Recognition of a ribonuclease HII surface by a minibinder

A phenylalanine lay at the center of the site, on a β-strand whose backbone was open to pairing, flanked by helices rich in arginine and leucine. It belonged to the RNase H type-2 domain of ribonuclease HII from Nitrobacter hamburgensis, the target of a 92-residue minibinder. All structures and binding effects described here were computed, and none was measured.

Target sequence: WPVAGCDEVGRGPLAGPVVAAAVVLDPKRIPKGIDDSKRLTAARREELFEEITATASFAVAFASTARIDRDNILRASLWALARAVHALPDMPRHVFVDGRDRIEIACACEPVIGGDGIVLSIAAASIVAKVTRDRLMCKLAQDCPGYGFETHKGYGVPAHLEALGRLGPSPHHRSFFAPVVAARERHRA

Starting binder sequence: MSDDDDSDFYIFTVDNKNDVISLEPSSDLSDADIDSLKYAFSLLFSKYVDDFSSEDLESFLDGMTFSKGGGNRNFKFTASELRRKIEEFLSR

Predicted starting complex, target first:
């Protein structure tokens, strides 16, 4: 009966870790209004994050930039999802995974395309992962100003690409993502 | 897949049924990755021990052996145990 949902955030950005979350909702204390994290306002996501983390059992796992560089973004992301599930206090009977890929875990696993809009526990996991990663990127912006991490969260928007060309890669950049490689080549001494 | 590669990540777990908070730090992180994870964990810890500044929480997390070679350092606390550990650390 314990059913977990899991999701990750941060596959697309040029900088920062991937954040995976696994969530087991308490059926007696399910927060109202859980929905796809991308369809919620930032303020509503923050409110639901506080309610989910106060009532559910959950785990958050981080795939570092070192792991992303060593393996690749897909393998790092699937690894983080599996680690988050395995870190749950009790192994769930069934796990719904956002997306099309299975993860390697000791219990039943069901990928659900668009699952963050369909399965409540995946939606909860998406909120936990999104708020955690967004807050992290805002803190990194303080250590590493000028790239715009506080706004674009590391995604390769024009402002980020322009900053990357001007400043070169930071220690938080994913070394083998194409725009980062190009910026490094321009800044070789 | 089950070798030393599992040592380069951090996991934060909450069991709200049993009031248990767990942290599994990694031993093989760059300084930038360590900074990133400290910030993430200080934000998560602040939900459970809300009378400490972010600077105090970050300092405590520095002392929890985020350095290389940390070994098997799974930390499990109730919220009151975590508070006590932070108070002990800050009084040093």
């Amino acid at each position: 009966w314990p059913v977990a949902g899991c999701d990750e955030v941060g596959r697309g950005p040029l900088a920062g870790p991937v954040v995976a979350a696994a969530v087991v909702l308490d059926p007696k204390r399910i927060p109202k209004g859980i929905d796809d994290s991308k369809r919620l306002t930032a303020a509503r996501r923050e409110e639901l994050f506080e309610e989910i983390t106060a009532t559910a059992s959950f785990a958050v796992a981080f795939a570092s930039t070192a792991r992303i560089d060593r393996d690749n973004i897909l393998r790092a992301s699937l690894w983080a999802l599996a680690r988050a599930v395995h870190a749950l206090p009790d192994m769930p009977r069934h796990v719904f995974v956002d997306g099309r890929d299975r993860i390697e875990i000791a219990c039943a696993c069901e990928p659900v395309i668009g699952g963050d809009g369909i399965v409540l526990s995946i939606a909860a996991a998406s909120i936990v992962a999104k708020v955690t990663r967004d807050r992290l990127m805002c803190k990194l912006a303080q250590d590493c100003p000028g790239y715009g991490f506080e706004t674009h969260k590391g995604y390769g928007v024009p402002a980020h690409l322009e900053a990357l060309g001007r400043l070169g890669p930071s220690p938080h950049h994913r070394s083998f993502f194409a725009p980062v490689v190009a910026a490094r080549e321009r800044h070789r001494a | 897949m089950s070798d030393d590669d599992d040592s380069d990540f951090y996991i934060f777990t909450v069991d709200n049924k049993n009031d248990v908070i767990s942290l599994e730090p990694s031993s093989d992180l760059s300084d930038a990755d360590i900074d990133s994870l400290k910030y993430a964990f200080s934000l998560l810890f602040s939900k459970y021990v809300d009378d400490f500044s972010s600077e105090d929480l970050e300092s405590f997390l520095d002392g929890m052996t985020f350095s290389k070679g940390g070994g098997n350092r799974n930390f499990k606390f109730t919220a009151s145990e975590l508070r006590r550990k932070i108070e002990e650390f800050l009084s040093r």

In the starting model, the binder's first strand paired with target F58, V60 and the central phenylalanine, F62. Its first helix lay across target F62, L136 and L140, and its acidic N-terminal loop faced target R67 and R70. Each variant was made from the best design so far, called the parent sequence.

The first variant combined V14I, N16P and E24T. Binder V14 had paired with and packed against target F58, N16 in the following loop had hydrogen-bonded to the backbone of target T53 and A56, and E24 in the second strand had formed a salt bridge with target R83. Following these substitutions, the target was predicted to be bound less well than by the parent sequence. No reliable pose emerged. Proline cannot donate the hydrogen bonds of asparagine, and threonine lacks the charge of glutamate, so either loss may have contributed.

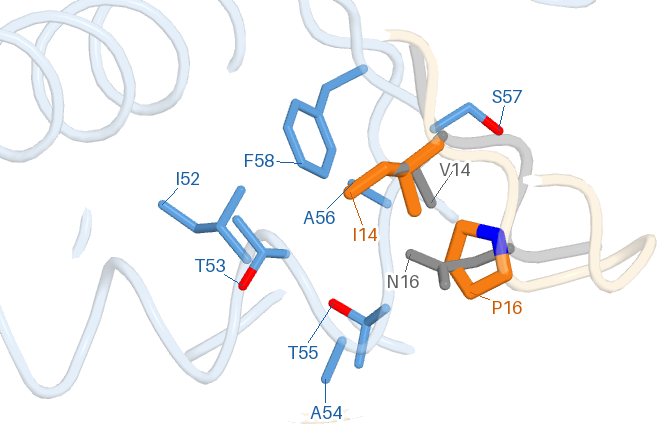
N16P and V14I near target T53, A56 and F58, with old side chains in gray, new ones in orange and target residues in blue. In every panel, a dashed line is a polar contact in that particular model; a bond that most other predictions lack is treated as absent in the text.

D8N removed a charge just before the binder's first strand, where D8 had formed salt bridges with target R67 and R70. With D8N, the modelled association improved greatly, and the variant became the parent sequence. N8 made backbone hydrogen bonds with target S64 and rested against A66 and R67, while binder S7 gained hydrogen bonds to target R67 and R70. The neutral amide probably let the loop settle into an extension of the strand pairing, which was worth more than the salt bridges.

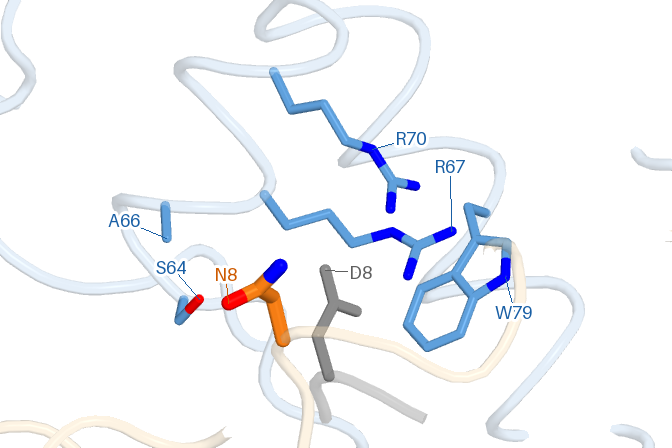
D8N among target S64, A66, R67 and R70.

I11K, T13I, N16Y and Y39A were introduced together. On the binder's strand, I11 had touched target A61 and R83, and T13 had hydrogen-bonded to the backbone of target A87. Binder N16 had engaged target T53 and A56, while helical Y39 had covered target L136, K139 and L140 and bonded to D143. Our calculations indicated that this set strongly disfavored complex formation, and it was dropped. The binder could not be placed with confidence. Packing and hydrogen bonds were presumably lost together, but no substitution could be singled out.

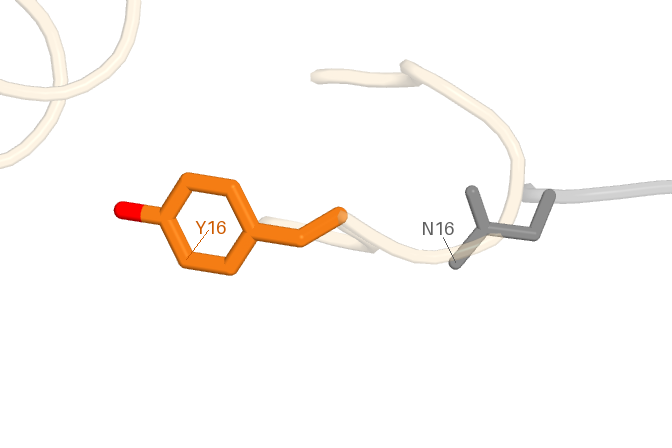
N16Y, with the parent binder superimposed on the new pose and no target residue near enough to draw.

Y10F removed the hydroxyl from a binder strand residue that had paired with and leaned on target F62. The substitution left predicted binding essentially unchanged and was not kept. F10 preserved both interactions, suggesting that the hydroxyl contributed little.

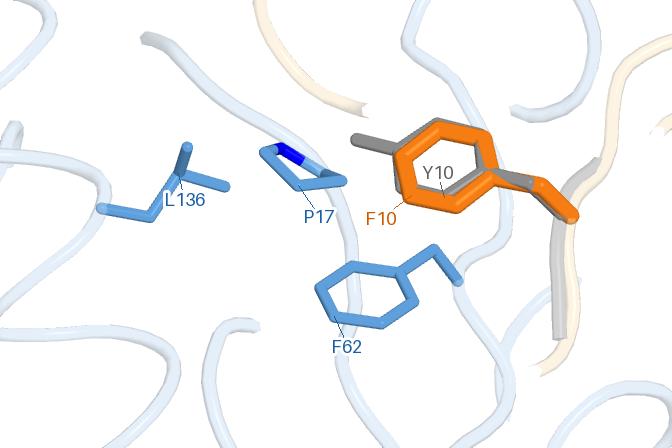
Y10F beside target P17, F62 and L136.

The next variant carried S7K, Y39K, L43I and Y48Q. Binder S7 had bonded to target R67 and R70, and Y39 had lain along the target helix bearing K139 and D143. Binder L43 had touched target R135 and L136, and Y48 had bonded to the backbone of target T53. Following these changes, the target was expected to be bound far less well, and the parent sequence stood. No dependable pose was found. Lysines facing basic target residues, together with the loss of two tyrosines, offered a plausible explanation.

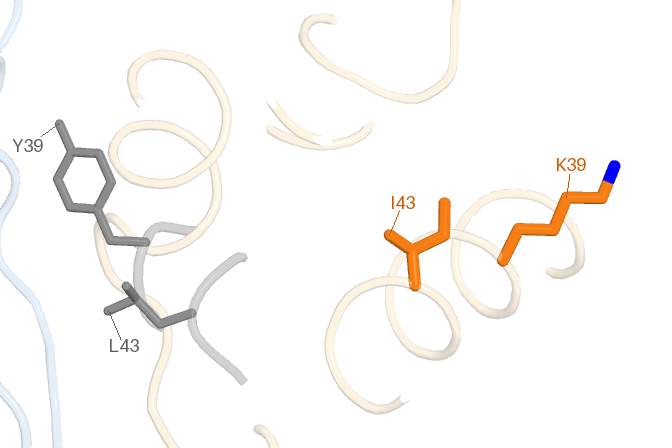
Y39K and L43I, with the parent binder overlaid on the new pose and no target residue within drawing range.

Y10V, A40M and L44Y altered three binder residues that had all touched target F62, with L44 on the first helix also reaching target F49, V60 and T132. With these substitutions, the computed association seemed to hold, and none was adopted. V10 kept the strand pairing, M40 reached target T132 and L136, and Y44 hydrogen-bonded to T132. Binder Y39, however, lost its hold on target L140 and D143, so gains and losses may have cancelled.

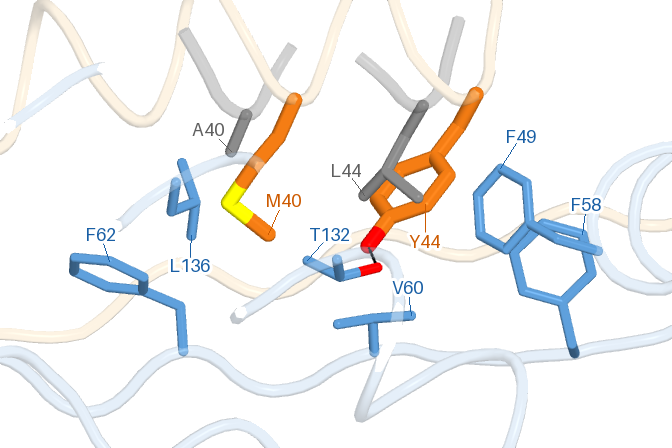
L44Y and A40M among target F49, F58, V60, F62, T132 and L136.

S36A, L43I and K68A came next. Binder S36 had only grazed target L136, L140 and H172, L43 had rested on target R135 and L136, and K68 in the second helix had made no lasting contact. Our calculations indicated that the combination slightly favored complex formation, and all three entered the parent sequence. I43 added a contact with target T132, while A36 remained marginal and A68 still had no partner. A closer fit of isoleucine, or the helix preference of alanine, could have supplied the small gain.

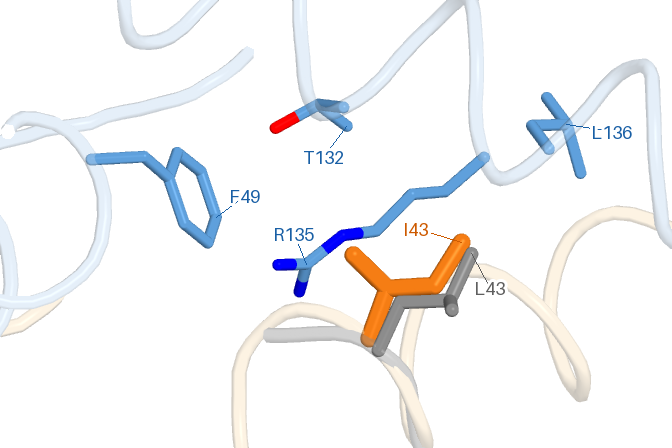
L43I near target F49, T132, R135 and L136.

Another variant combined Y10F, I21T, D33E and I43K. Binder Y10 had paired with target F62, I21 in the second strand had lacked a stable partner, D33 had brushed target S64 and T65, and I43 had packed against target T132, R135 and L136. These substitutions greatly weakened predicted binding and were discarded. The binder adopted a different pose, in which none of the four new residues held a contact. Because Y10F alone had been tolerated earlier, suspicion fell on the others, particularly the charge at packed position 43.

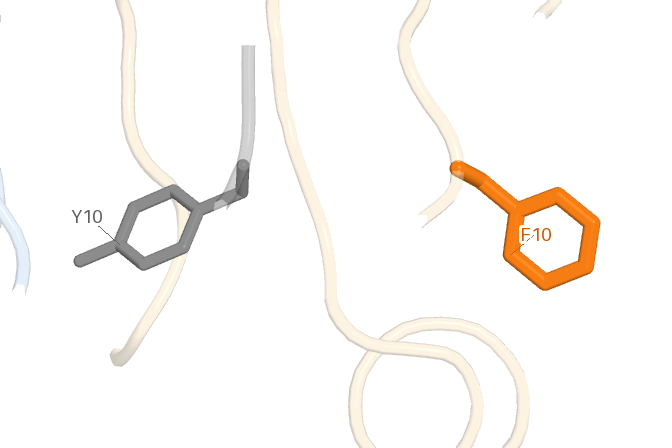
Y10F, with the parent binder superimposed on the new pose and no target residue close enough to show.

D4L placed a hydrophobic side chain in the binder's N-terminal loop, where D4 had made no persistent contact. Following D4L, the target was predicted to be bound about as well as by the parent sequence, which was retained. L4 hydrogen-bonded to target R70 through its backbone, so the side chain apparently found nothing to exploit.

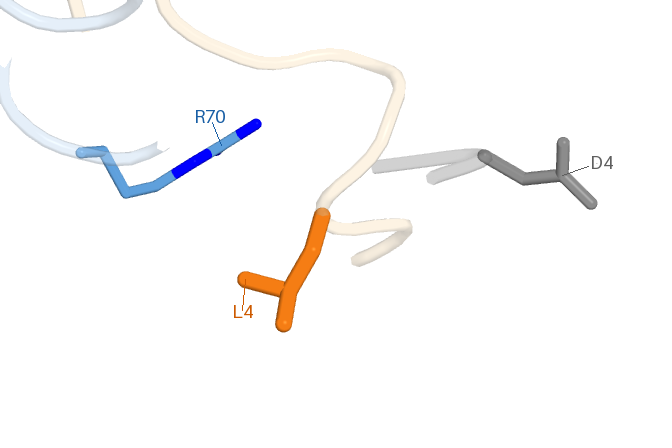
D4L near target R70, with the parent binder overlaid on the new pose.

I43K was then made alone, replacing the binder isoleucine that had lain against target T132, R135 and L136. With I43K, the modelled association deteriorated sharply, and isoleucine was kept. The pose changed, and K43 had no stable contact. This substitution was thus sufficient to account for the loss in the earlier variant containing it. A lysine here would probably have to shed water beside target L136 while approaching the like charge of R135.

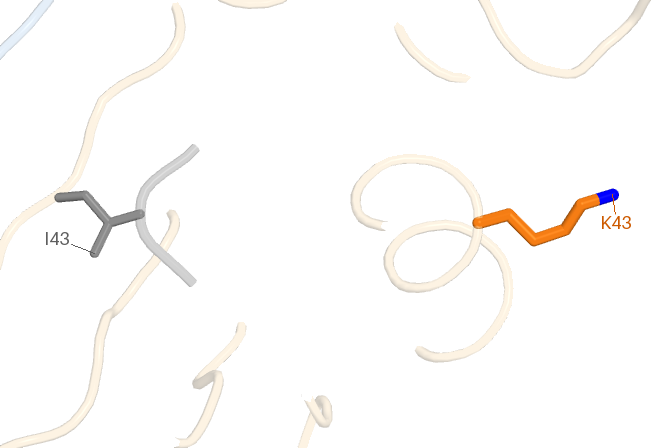
I43K, with the parent binder superimposed on the new pose and no target residue near enough to draw.

Y10F, A32S, A36M and I43L were tested together. Binder Y10 had lain on target F62 and I43 on target T132, R135 and L136, while A32 had skimmed target P171 and H172, and A36 target L136 and L140. Our calculations indicated that the set was neutral toward complex formation, and it was not carried forward. F10 kept its contacts, S32 stayed peripheral, M36 reached target F62 and L136, and L43 met target F49, T132 and R135. Position 43 appeared to accept either aliphatic isomer, and the added packing brought no net benefit.

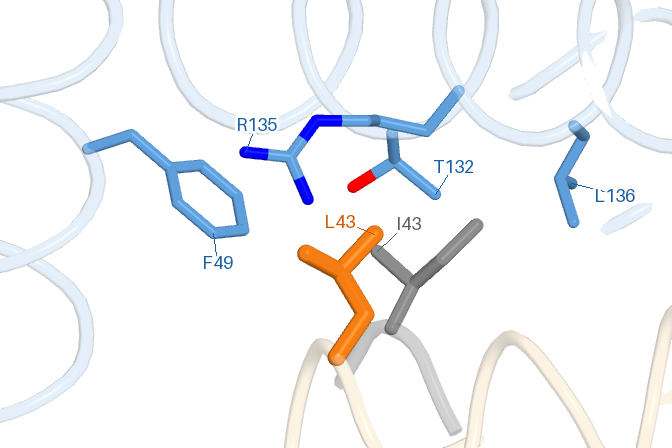
I43L among target F49, T132, R135 and L136.

D35S, K47V, S54D and T65L spanned two binder helices. In the first, D35 had sat near the like charge of target D143, and K47 had hydrogen-bonded to target T53. In the second, S54 and T65 had made no lasting contact. The substitutions slightly strengthened predicted binding and passed into the parent sequence. S35 removed the charge near target D143, V47 packed against target F49, and D54 formed a salt bridge with target K139, while L65 found no partner. Better charge matching and new nonpolar contact were both plausible causes, though neither was isolated.

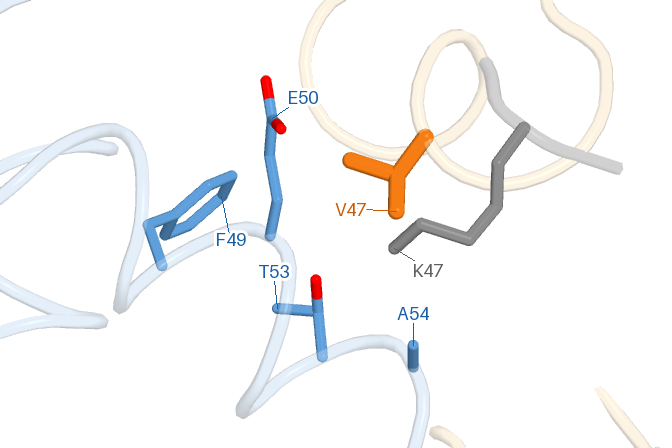
K47V beside target F49, E50, T53 and A54.

F9Y added a hydroxyl to a binder strand residue that had rested against target W79 and R83. Following F9Y, the target was expected to be bound about equally well, and phenylalanine was retained. Y9 kept the contact with W79 but not R83, suggesting that either ring could serve beside the target's tryptophan.

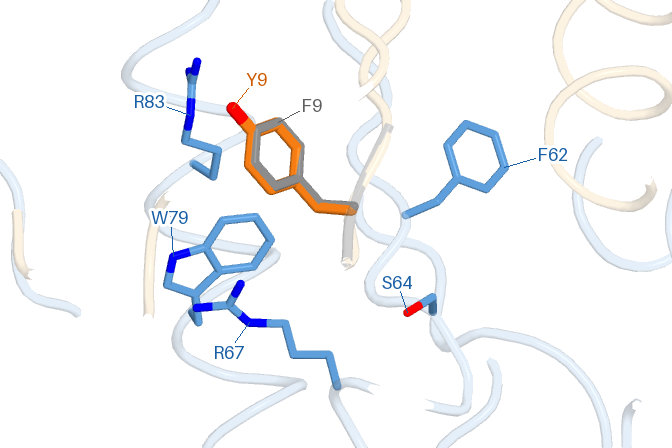
F9Y near target F62, R67, W79 and R83.

S2Q lengthened a polar residue near the binder's N-terminus that had not engaged the target consistently. With S2Q, the computed association seemed to hold, and the parent sequence stood. Q2 likewise found no partner, as might be expected of a mobile tail.

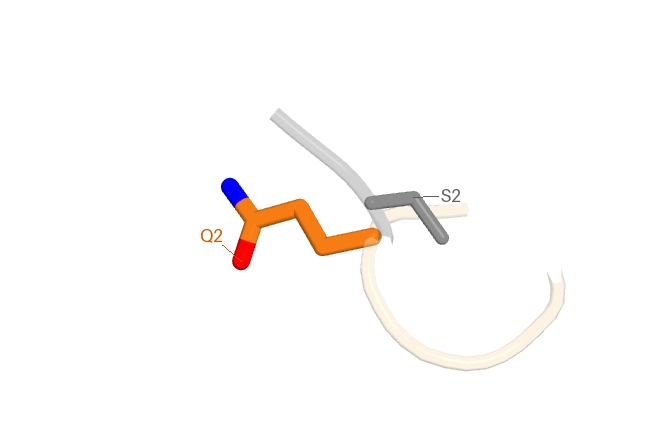
S2Q, with no target residue close enough to draw.

The best design carried D8N, D35S, S36A, L43I, K47V, S54D, T65L and K68A. Its interface was modelled with confidence, and it was predicted to bind far better than the starting design, with D8N providing the largest step.

Final binder sequence: MSDDDDSNFYIFTVDNKNDVISLEPSSDLSDADISALKYAFSILFSVYVDDFSDEDLESFLDGMLFSAGGGNRNFKFTASELRRKIEEFLSR

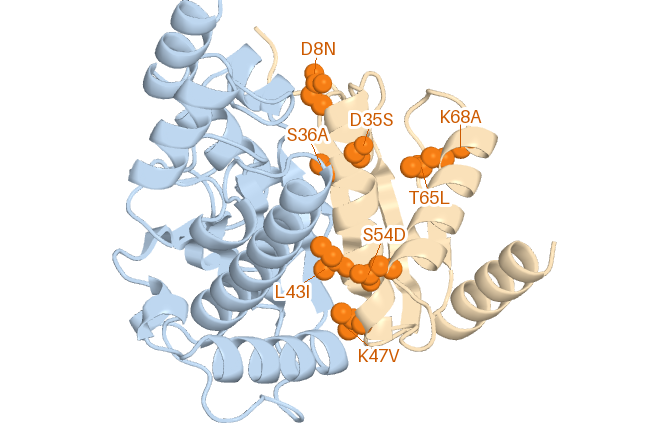
The whole final complex, with the target in pale blue, the binder in pale orange and side chains that differ from the start as orange spheres.

Overall, the predictions favored a binder strand paired through positions 10, 12 and 14 with target F62, V60 and F58, and extended to target S64 by asparagine rather than aspartate at position 8. Binder position 9 accepted phenylalanine or tyrosine, and position 10 accepted either ring or, alongside other changes, valine. On the binder's first helix, the models favored uncharged packing residues at 40 and 44, and isoleucine or leucine at 43, where lysine was strongly disfavored. Small gains came with sets that included a neutral residue at 35, alanine at 36, valine at 47 and an acid at 54 facing target K139, whereas substitutions at 2 and 4 made little difference. Sets that replaced binder I11, T13, N16, E24, Y39 or Y48 fared poorly, so the predictions argued for preserving their packing and polar contacts, although none of these residues was tested alone.